# Mutating a minibinder against a Psychrobacter SMI1 / KNR4 family protein

Target, an SMI1 / KNR4 family protein from Psychrobacter: MKTNITGFGQLTNSEIEAFEKQYSINLPQEFRSFLMKYNGGKVYPETFVFHDKTDASSISYFLGIGLKEYYYNLSYTFDMFRDRVPNNLFPIARDPGGNLILVGLSGKELGKIYFWDHEFEADGNKPDMSNVHYLSSSLDTFLNELYEYGDHEIEDD

Starting binder: MKKLSSLEKSILFKKLFEFAKSEVSKSGFTEDEKKELLEEIIEKLVKYGFDKQVLEEEFFRIIK

Computed backbone of the complex, before any changes:
């Protein structure tokens, strides 16, 4: 199933390079391409399952650069969470519960997609991987695996 | 308070968000009454482990 993406705009490569320079980071190519084409946005279908099938969630919106609504901006979210997520992971989207979808910036995590669970954030400790769950090997794979929640996915308990 | 999975939170959020949209659009609420309704819903969701700031950003768009 093809994912329908309703983007917030478009970016030039130089606008993304300015953001990268501001934060001293290098964004993975697949996410740079996503930003150039969509500059954040909403997706349909929006639901994803963890790679290990233990839980699922939905995407509220992907984040962008220079948007009028401050809460859609990468800068707003990164400033809030940068000392709370592992250094090699970068927030690219939010879910309704206040959790984050992250992309790996380098090494063996490069381009991989993760879920960061705010409820299990370590109090006063350095961020680690204990509240991070693997989602997908790449942004394109992640987007292609999105689905619409159905009735058979009812609440357990 | 019962602990919810991330999926259960997504389902609950969608249900209450649609409820809030419906109530605000159908009633003759004043702006203060609309805000009060949304704040009550937000407070209930926060008890389930939702992030208050994200909820405020999502819910208060209904009355913008």
């Amino acid at each position: 199933m093809k994912t329908n993406i309703t983007g917030f705009g478009q970016l030039t490569n130089s606008e993304i390079e300015a953001f990268e320079k501001q934060y001293s980071i290098n964004l993975p190519q697949e996410f740079r391409s996503f930003l150039m084409k969509y500059n954040g946005g909403k997706v349909y279908p929006e639901t994803f399952v963890f790679h290990d099938k233990t839980d699922a969630s939905s995407i509220s919106y992907f984040l962008g650069i220079g948007l009028k609504e401050y809460y859609y901006n990468l800068s707003y979210t990164f400033d809030m969470f940068r000392d709370r997520v592992p250094n090699n992971l970068f927030p690219i989207a939010r879910d309704p519960g206040g959790n984050l979808i992250l992309v790996g910036l380098s090494g063996k995590e490069l381009g991989k997609i993760y879920f960061w669970d705010h409820e299990f954030e370590a109090d006063g400790n350095k961020p680690d991987m204990s509240n991070v769950h693997y989602l997908s090997s790449s942004l394109d794979t992640f987007l292609n695996e999105l689905y619409e929640y159905g009735d058979h996915e009812i609440e357990d308990d | 308070m019962k602990k919810l999975s991330s999926l259960e939170k997504s389902i609950l959020f969608k249900k209450l968000f649609e409820f809030a949209k419906s109530e605000v659009s159908k009633s003759g609420f004043t702006e203060d009454e609309k805000k009060e309704l949304l704040e009550e819903i937000i407070e209930k969701l926060v008890k389930y482990g939702f992030d208050k700031q994200v909820l405020e950003e999502e819910f208060f768009r209904i009355i913008k």

Nothing was measured in the lab: the structures were predicted, and each effect was judged by how the prediction model rated the interface.

## K2H

K2H left predicted binding essentially unchanged. Neither lysine nor histidine, in the binder's N-terminal loop, made steady contact with the target. The starting design was kept.

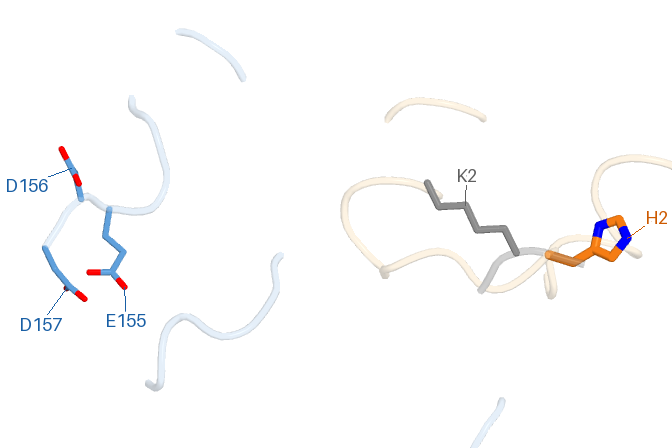
K2H near target Glu155, Asp156 and Asp157, with the old side chain in gray, the new one in orange and target residues in blue. Here and below, any dashes link polar atoms that lie close in one sampled model; only those that persist from model to model count as bonds in the text.

## I11V

I11V was predicted to be tolerated. Ile11, in the binder's first helix, packed against target Tyr149, and so did valine. The extra carbon of isoleucine apparently added little. The mutation was not retained.

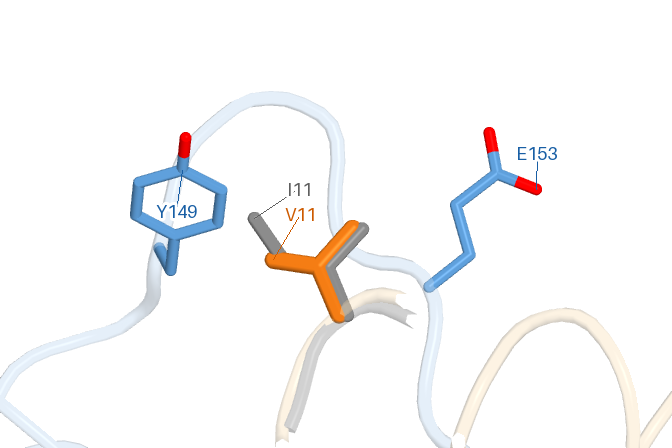
I11V beside target Tyr149 and Glu153.

## R61Q

The calculation was indifferent to R61Q. Arg61, in the binder's third helix, rested on target Tyr71 and hydrogen-bonded to Tyr72, but lay near the like charge of target Lys42. Glutamine removed that charge, kept the packing and hydrogen-bonded to Tyr71 instead. Elsewhere, binder Lys3 came off target Phe120. Gains and losses may have canceled, and the starting design stood.

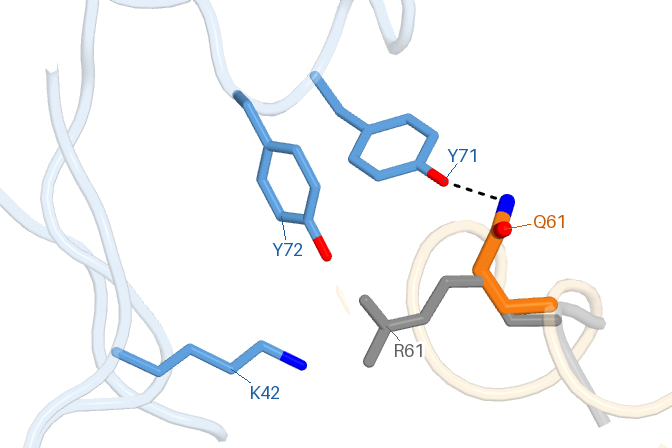
R61Q with target Lys42, Tyr71 and Tyr72.

## E57D

E57D was computed to be favorable. Glu57, in the third helix, had packed on target Tyr71 and hydrogen-bonded to Tyr76. Aspartate hydrogen-bonded to Tyr70 and lay against both Tyr70 and Tyr71. The shorter side chain probably fitted this tyrosine cluster more snugly while still offering a carboxylate to a hydroxyl group. This mutant became the best design so far.

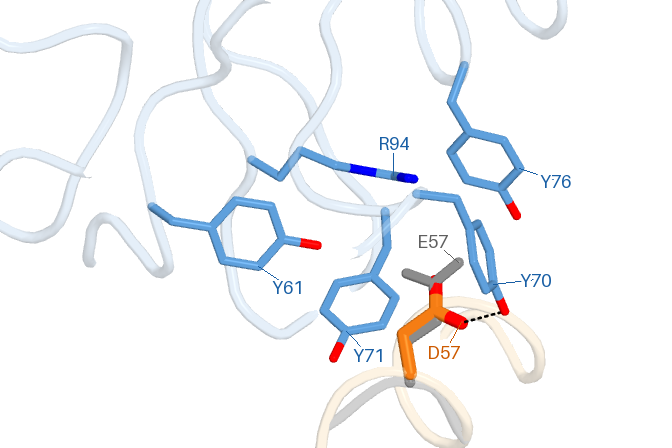
E57D among target Tyr61, Tyr70, Tyr71, Tyr76 and Arg94.

## S6N

Predicted binding was stronger with S6N. Ser6, in the first helix, had hydrogen-bonded only to target Asp55, through both backbone and side chain. Asparagine kept those bonds, formed others to target Asn99 and Asp117, and packed against Asp55 and Phe115. Its amide reaches farther than a serine hydroxyl and can donate and accept several bonds at once, which likely suited this polar site. S6N was carried forward alongside E57D.

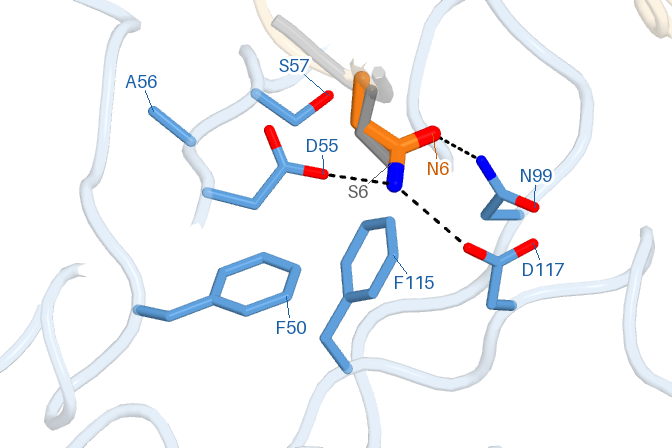
S6N with target Asp55, Asn99, Phe115 and Asp117.

## F13L

F13L was disfavored by the calculation. Both residues packed on target Pro96 from the first helix, but their surroundings differed. Binder Phe50 left Pro96, and binder Ser10 traded its hydrogen bonds to target Ser57 and the Ser58 backbone for contact with Pro96. New packing of binder Asp51 on target His118, and binder Gln53 on target Met80, did not compensate. A flat aromatic ring may seat better on the proline and hold its neighbors in place. Phe13 stayed.

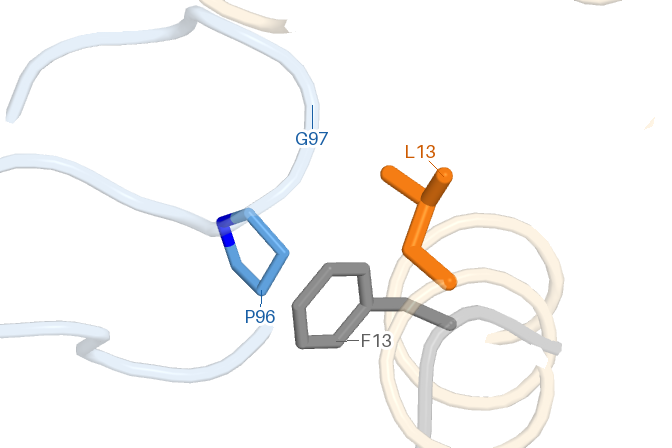
F13L next to target Pro96 and Gly97.

## L12K

L12K was inferior by the score. Neither side chain at this first-helix position touched the target consistently, so the contacts offered no explanation. Leucine may have helped the binder's own hydrophobic packing, and it was kept.

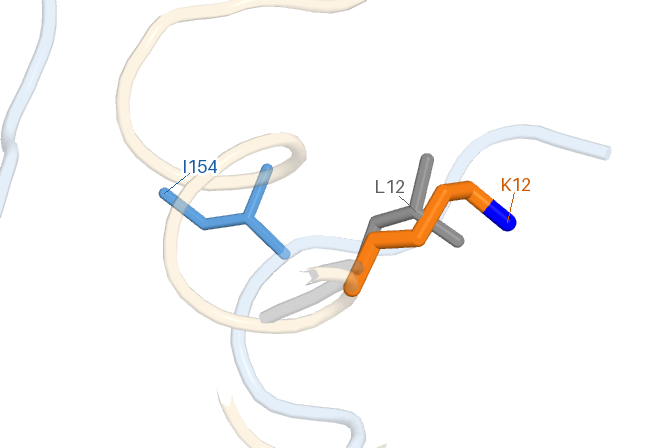
L12K near target Ile154.

## K9R

K9R was predicted to be severely damaging. Arginine preserved the salt bridge from the first helix to target Glu119, but the binder's loop at residues 49–51 rearranged. Gly49 lost its backbone hydrogen bond to target His118, and Phe50 came off target Gly97. Binder Asp51 switched its backbone pairing from target Gly97 to Pro96, and gained a salt bridge to Arg94 and packing on Gly98. The bulkier guanidinium group may have displaced the loop despite carrying the same charge. Lys9 was retained.

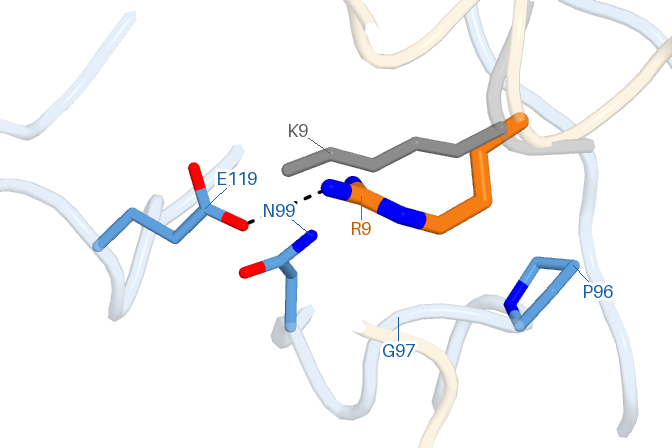
K9R with target Pro96, Gly97, Asn99 and Glu119.

## L12D

Predicted binding was much weaker with L12D. Again, position 12 had no steady target contact before or after. Since either charge was unfavorable, a nonpolar residue was probably needed to support the binder's structure. Aspartate is also a poor helix former, which could explain the larger penalty. The mutant was discarded.

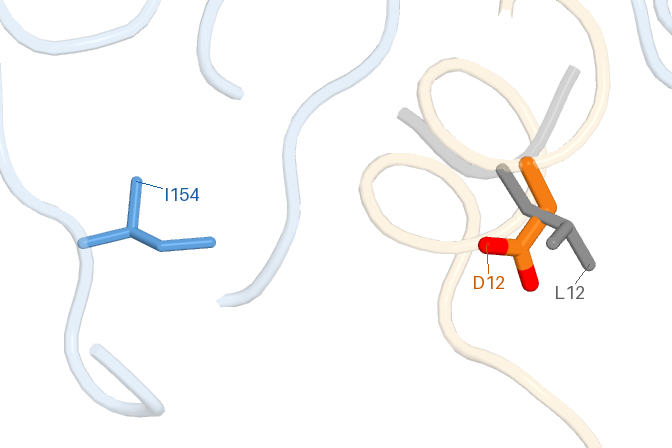
L12D near target Ile154.

## D57Y

D57Y was computed to be unfavorable. Aspartate's hydrogen bond to target Tyr70 disappeared, while the new ring packed on target Tyr61, Tyr71 and Tyr72 and hydrogen-bonded to Tyr72. The binder shifted: its Val54 left target Gly98, and its Arg61 moved away from target Lys42. Binder Asp51 gained contacts with target Arg94 and Gly98, and binder Gln53 bonded to target Tyr76. Despite these additions, the ring may have been too large for the third helix to sit as before. Asp57 remained.

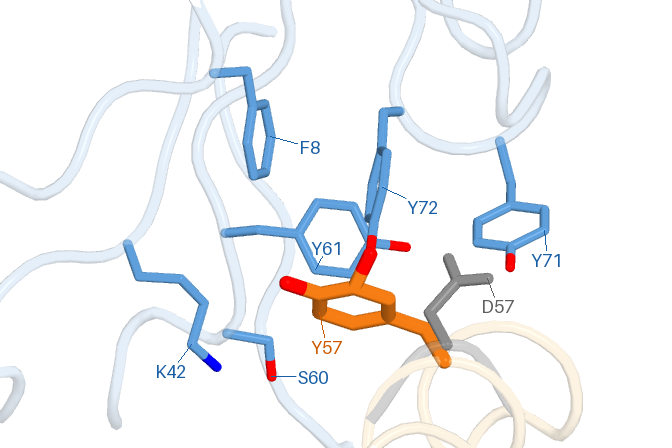
D57Y with target Tyr61, Tyr71 and Tyr72, the old binder laid onto the new pose.

## L7F

L7F made no appreciable difference to the prediction. Like leucine, phenylalanine packed on target Ala56 and Tyr149 from the first helix and kept the backbone hydrogen bonds to Asp55 and Ala56. Binder Ser10 exchanged its bonds to target Ser57 and Ser58 for packing on Ser57, and binder Glu58 settled against target Tyr61. The site seemed to accept a larger hydrophobic group without rewarding it, so Leu7 stayed.

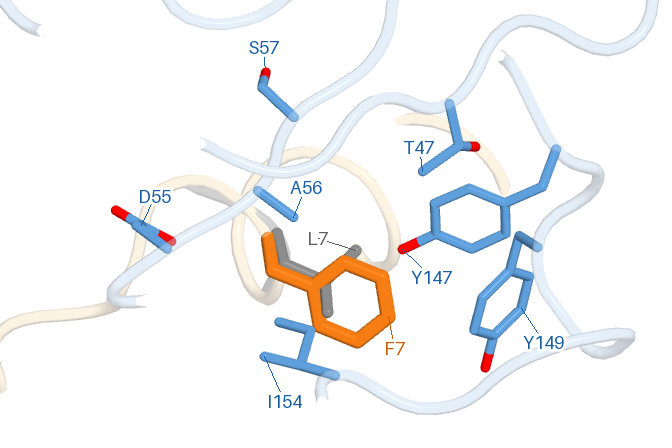
L7F with target Asp55, Ala56, Ser57 and Tyr149.

## Q53E

The calculation disfavored Q53E. Gln53, in the third helix, only grazed target Tyr70 and Tyr76, whereas glutamate hydrogen-bonded to Tyr76. That bond did not account for the decline. Possibly another negative charge was costly so close to the binder's own Asp51 and Asp57. The mutation was dropped.

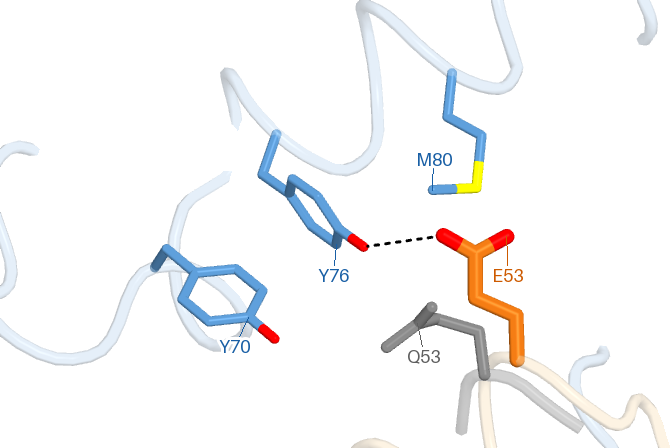
Q53E near target Tyr70, Tyr76 and Met80.

## R61Q with Asn6 and Asp57 present

In this background, R61Q was predicted to be advantageous. The local exchange was the same as before: glutamine stayed on target Tyr71, bonded to it instead of Tyr72, and removed a positive charge near target Lys42. Relief of that repulsion was a plausible benefit, but the differing outcomes suggested that it depended on the rest of the binder. Whether Asn6 or Asp57 mattered was not separated. R61Q joined them in the best design so far.

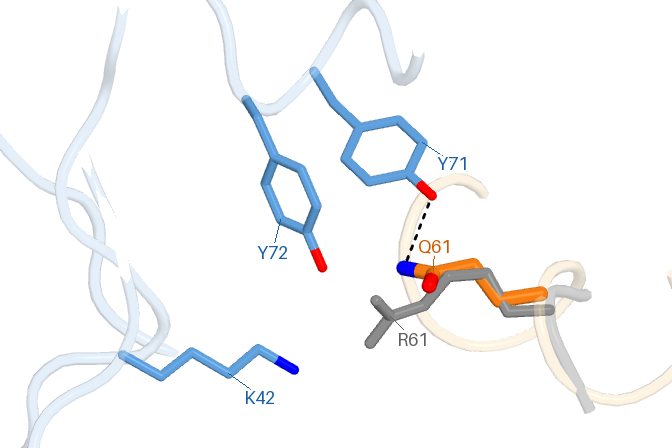
R61Q in the binder carrying Asn6 and Asp57, with target Lys42, Tyr71 and Tyr72.

## K64D

K64D was computed to be neutral. The binder's C-terminal residue made no steady target contact with either charge. A salt bridge appeared between binder Asp57 and target Arg94 without a net benefit, and the mutation was not adopted.

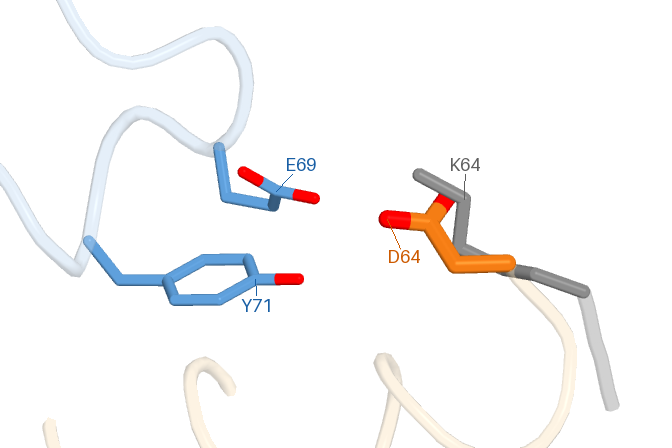
K64D near target Glu69 and Tyr71.

## K52G

Predicted binding was about the same with K52G. Neither residue at this third-helix position engaged the target. Binder Gln61 lost its hydrogen bond to target Tyr71, suggesting that this bond contributed little. Lys52 was kept.

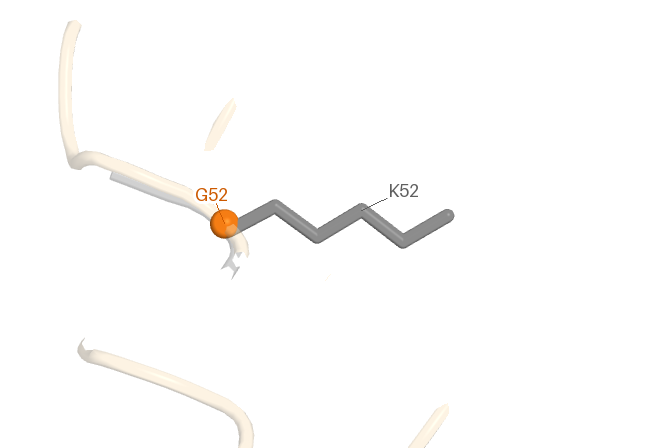
K52G, with no target residue close enough to be drawn.

## E58N

E58N was favored by the calculation. Glu58, in the third helix, had brushed target Ser60 and Tyr61, and asparagine only brushed Tyr61. Binder Gln61 also lost its hydrogen bond to target Tyr71, so the contacts did not explain the gain. Removing a poorly partnered charge at the edge of the interface may have helped. This mutant became the best design so far.

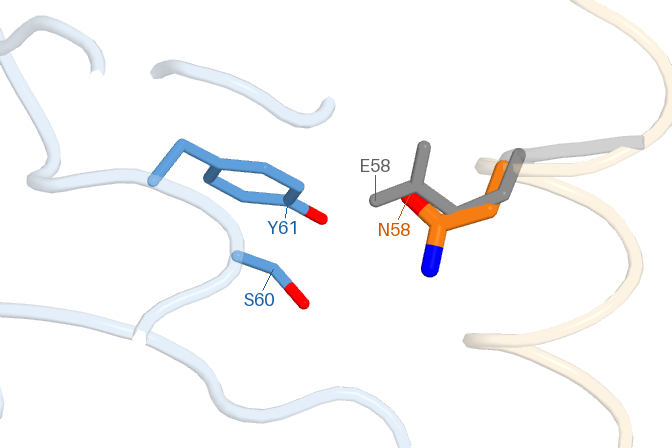
E58N beside target Ser60 and Tyr61.

## G49H

G49H was predicted to be tolerated. Histidine kept the binder loop's backbone hydrogen bond to target His118 and added packing on Glu119, while binder Asp57 stopped packing on target Tyr70. The loop's bond evidently did not require glycine, but the side chain brought no net advantage and was not carried forward.

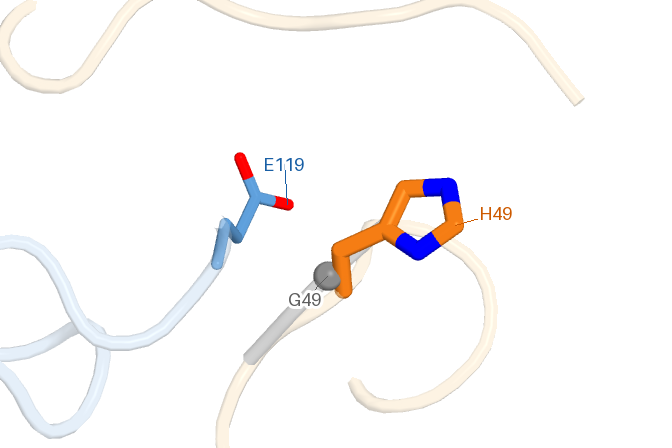
G49H beside target Glu119.

## L7R

Predicted binding weakened with L7R. Arginine still paired with the backbone of target Ala56 and packed on Ala56 and Tyr149. It also restored a backbone bond to Asp55 that Leu7 lacked in the best design so far. Since leucine and phenylalanine had performed alike, the likely cost was placing a charge against a nonpolar patch. Leu7 was retained.

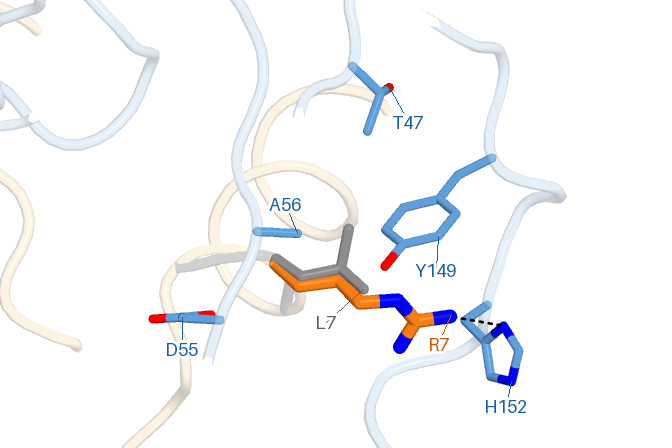
L7R with target Asp55, Ala56, Tyr149 and His152.

## The final design

The best design overall carried S6N, E57D, E58N and R61Q. It was far superior to the start by the score, and its interface was predicted with confidence.

Final binder: MKKLSNLEKSILFKKLFEFAKSEVSKSGFTEDEKKELLEEIIEKLVKYGFDKQVLEDNFFQIIK

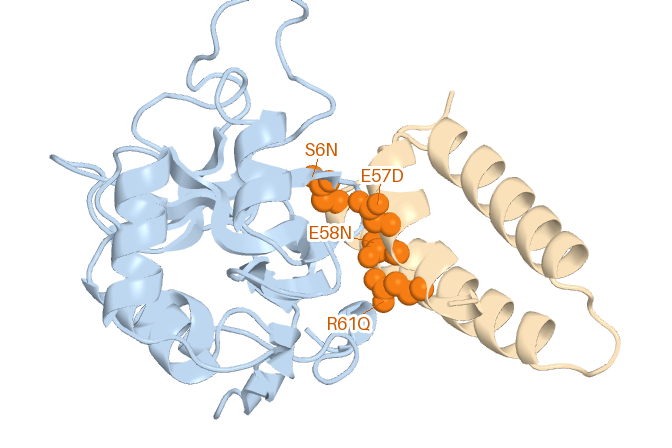
The final complex, with the target in pale blue, the binder in pale orange and the side chains that differ from the start as orange spheres.

## What this target wants from a binder

Along the binder's first helix, the predictions favored an amide at position 6, reaching target Asp55, Asn99 and Asp117. They favored hydrophobic residues against target Tyr149: leucine or phenylalanine at 7, and isoleucine or valine at 11. Lysine at 9 was preferred opposite target Glu119, and phenylalanine at 13 against target Pro96.

In the third helix, they favored a short acid at 57, which bonded to target Tyr70 and Tyr76 in the final model. Neutral amides were preferred at 53 and 58, and also at 61 once Asn6 and Asp57 were present.

Other final contacts were never tested by mutation. These joined binder Lys3 to target Glu119 and Phe120, Ser10 to target Ser57 and Ser58, and Lys14 to target Glu46. Binder Phe50, Asp51 and Val54 covered target Pro96 through Gly98.

The predictions argued against arginine at 7 or 9, leucine at 13, glutamate at 53, tyrosine at 57, and either charge at 12, even though that position made no steady target contact. The substitutions tried at 2, 49, 52 and 64 mattered little. An added contact alone was a poor guide to predicted binding, particularly when it came with a rearrangement of the binder's loop at 49–51.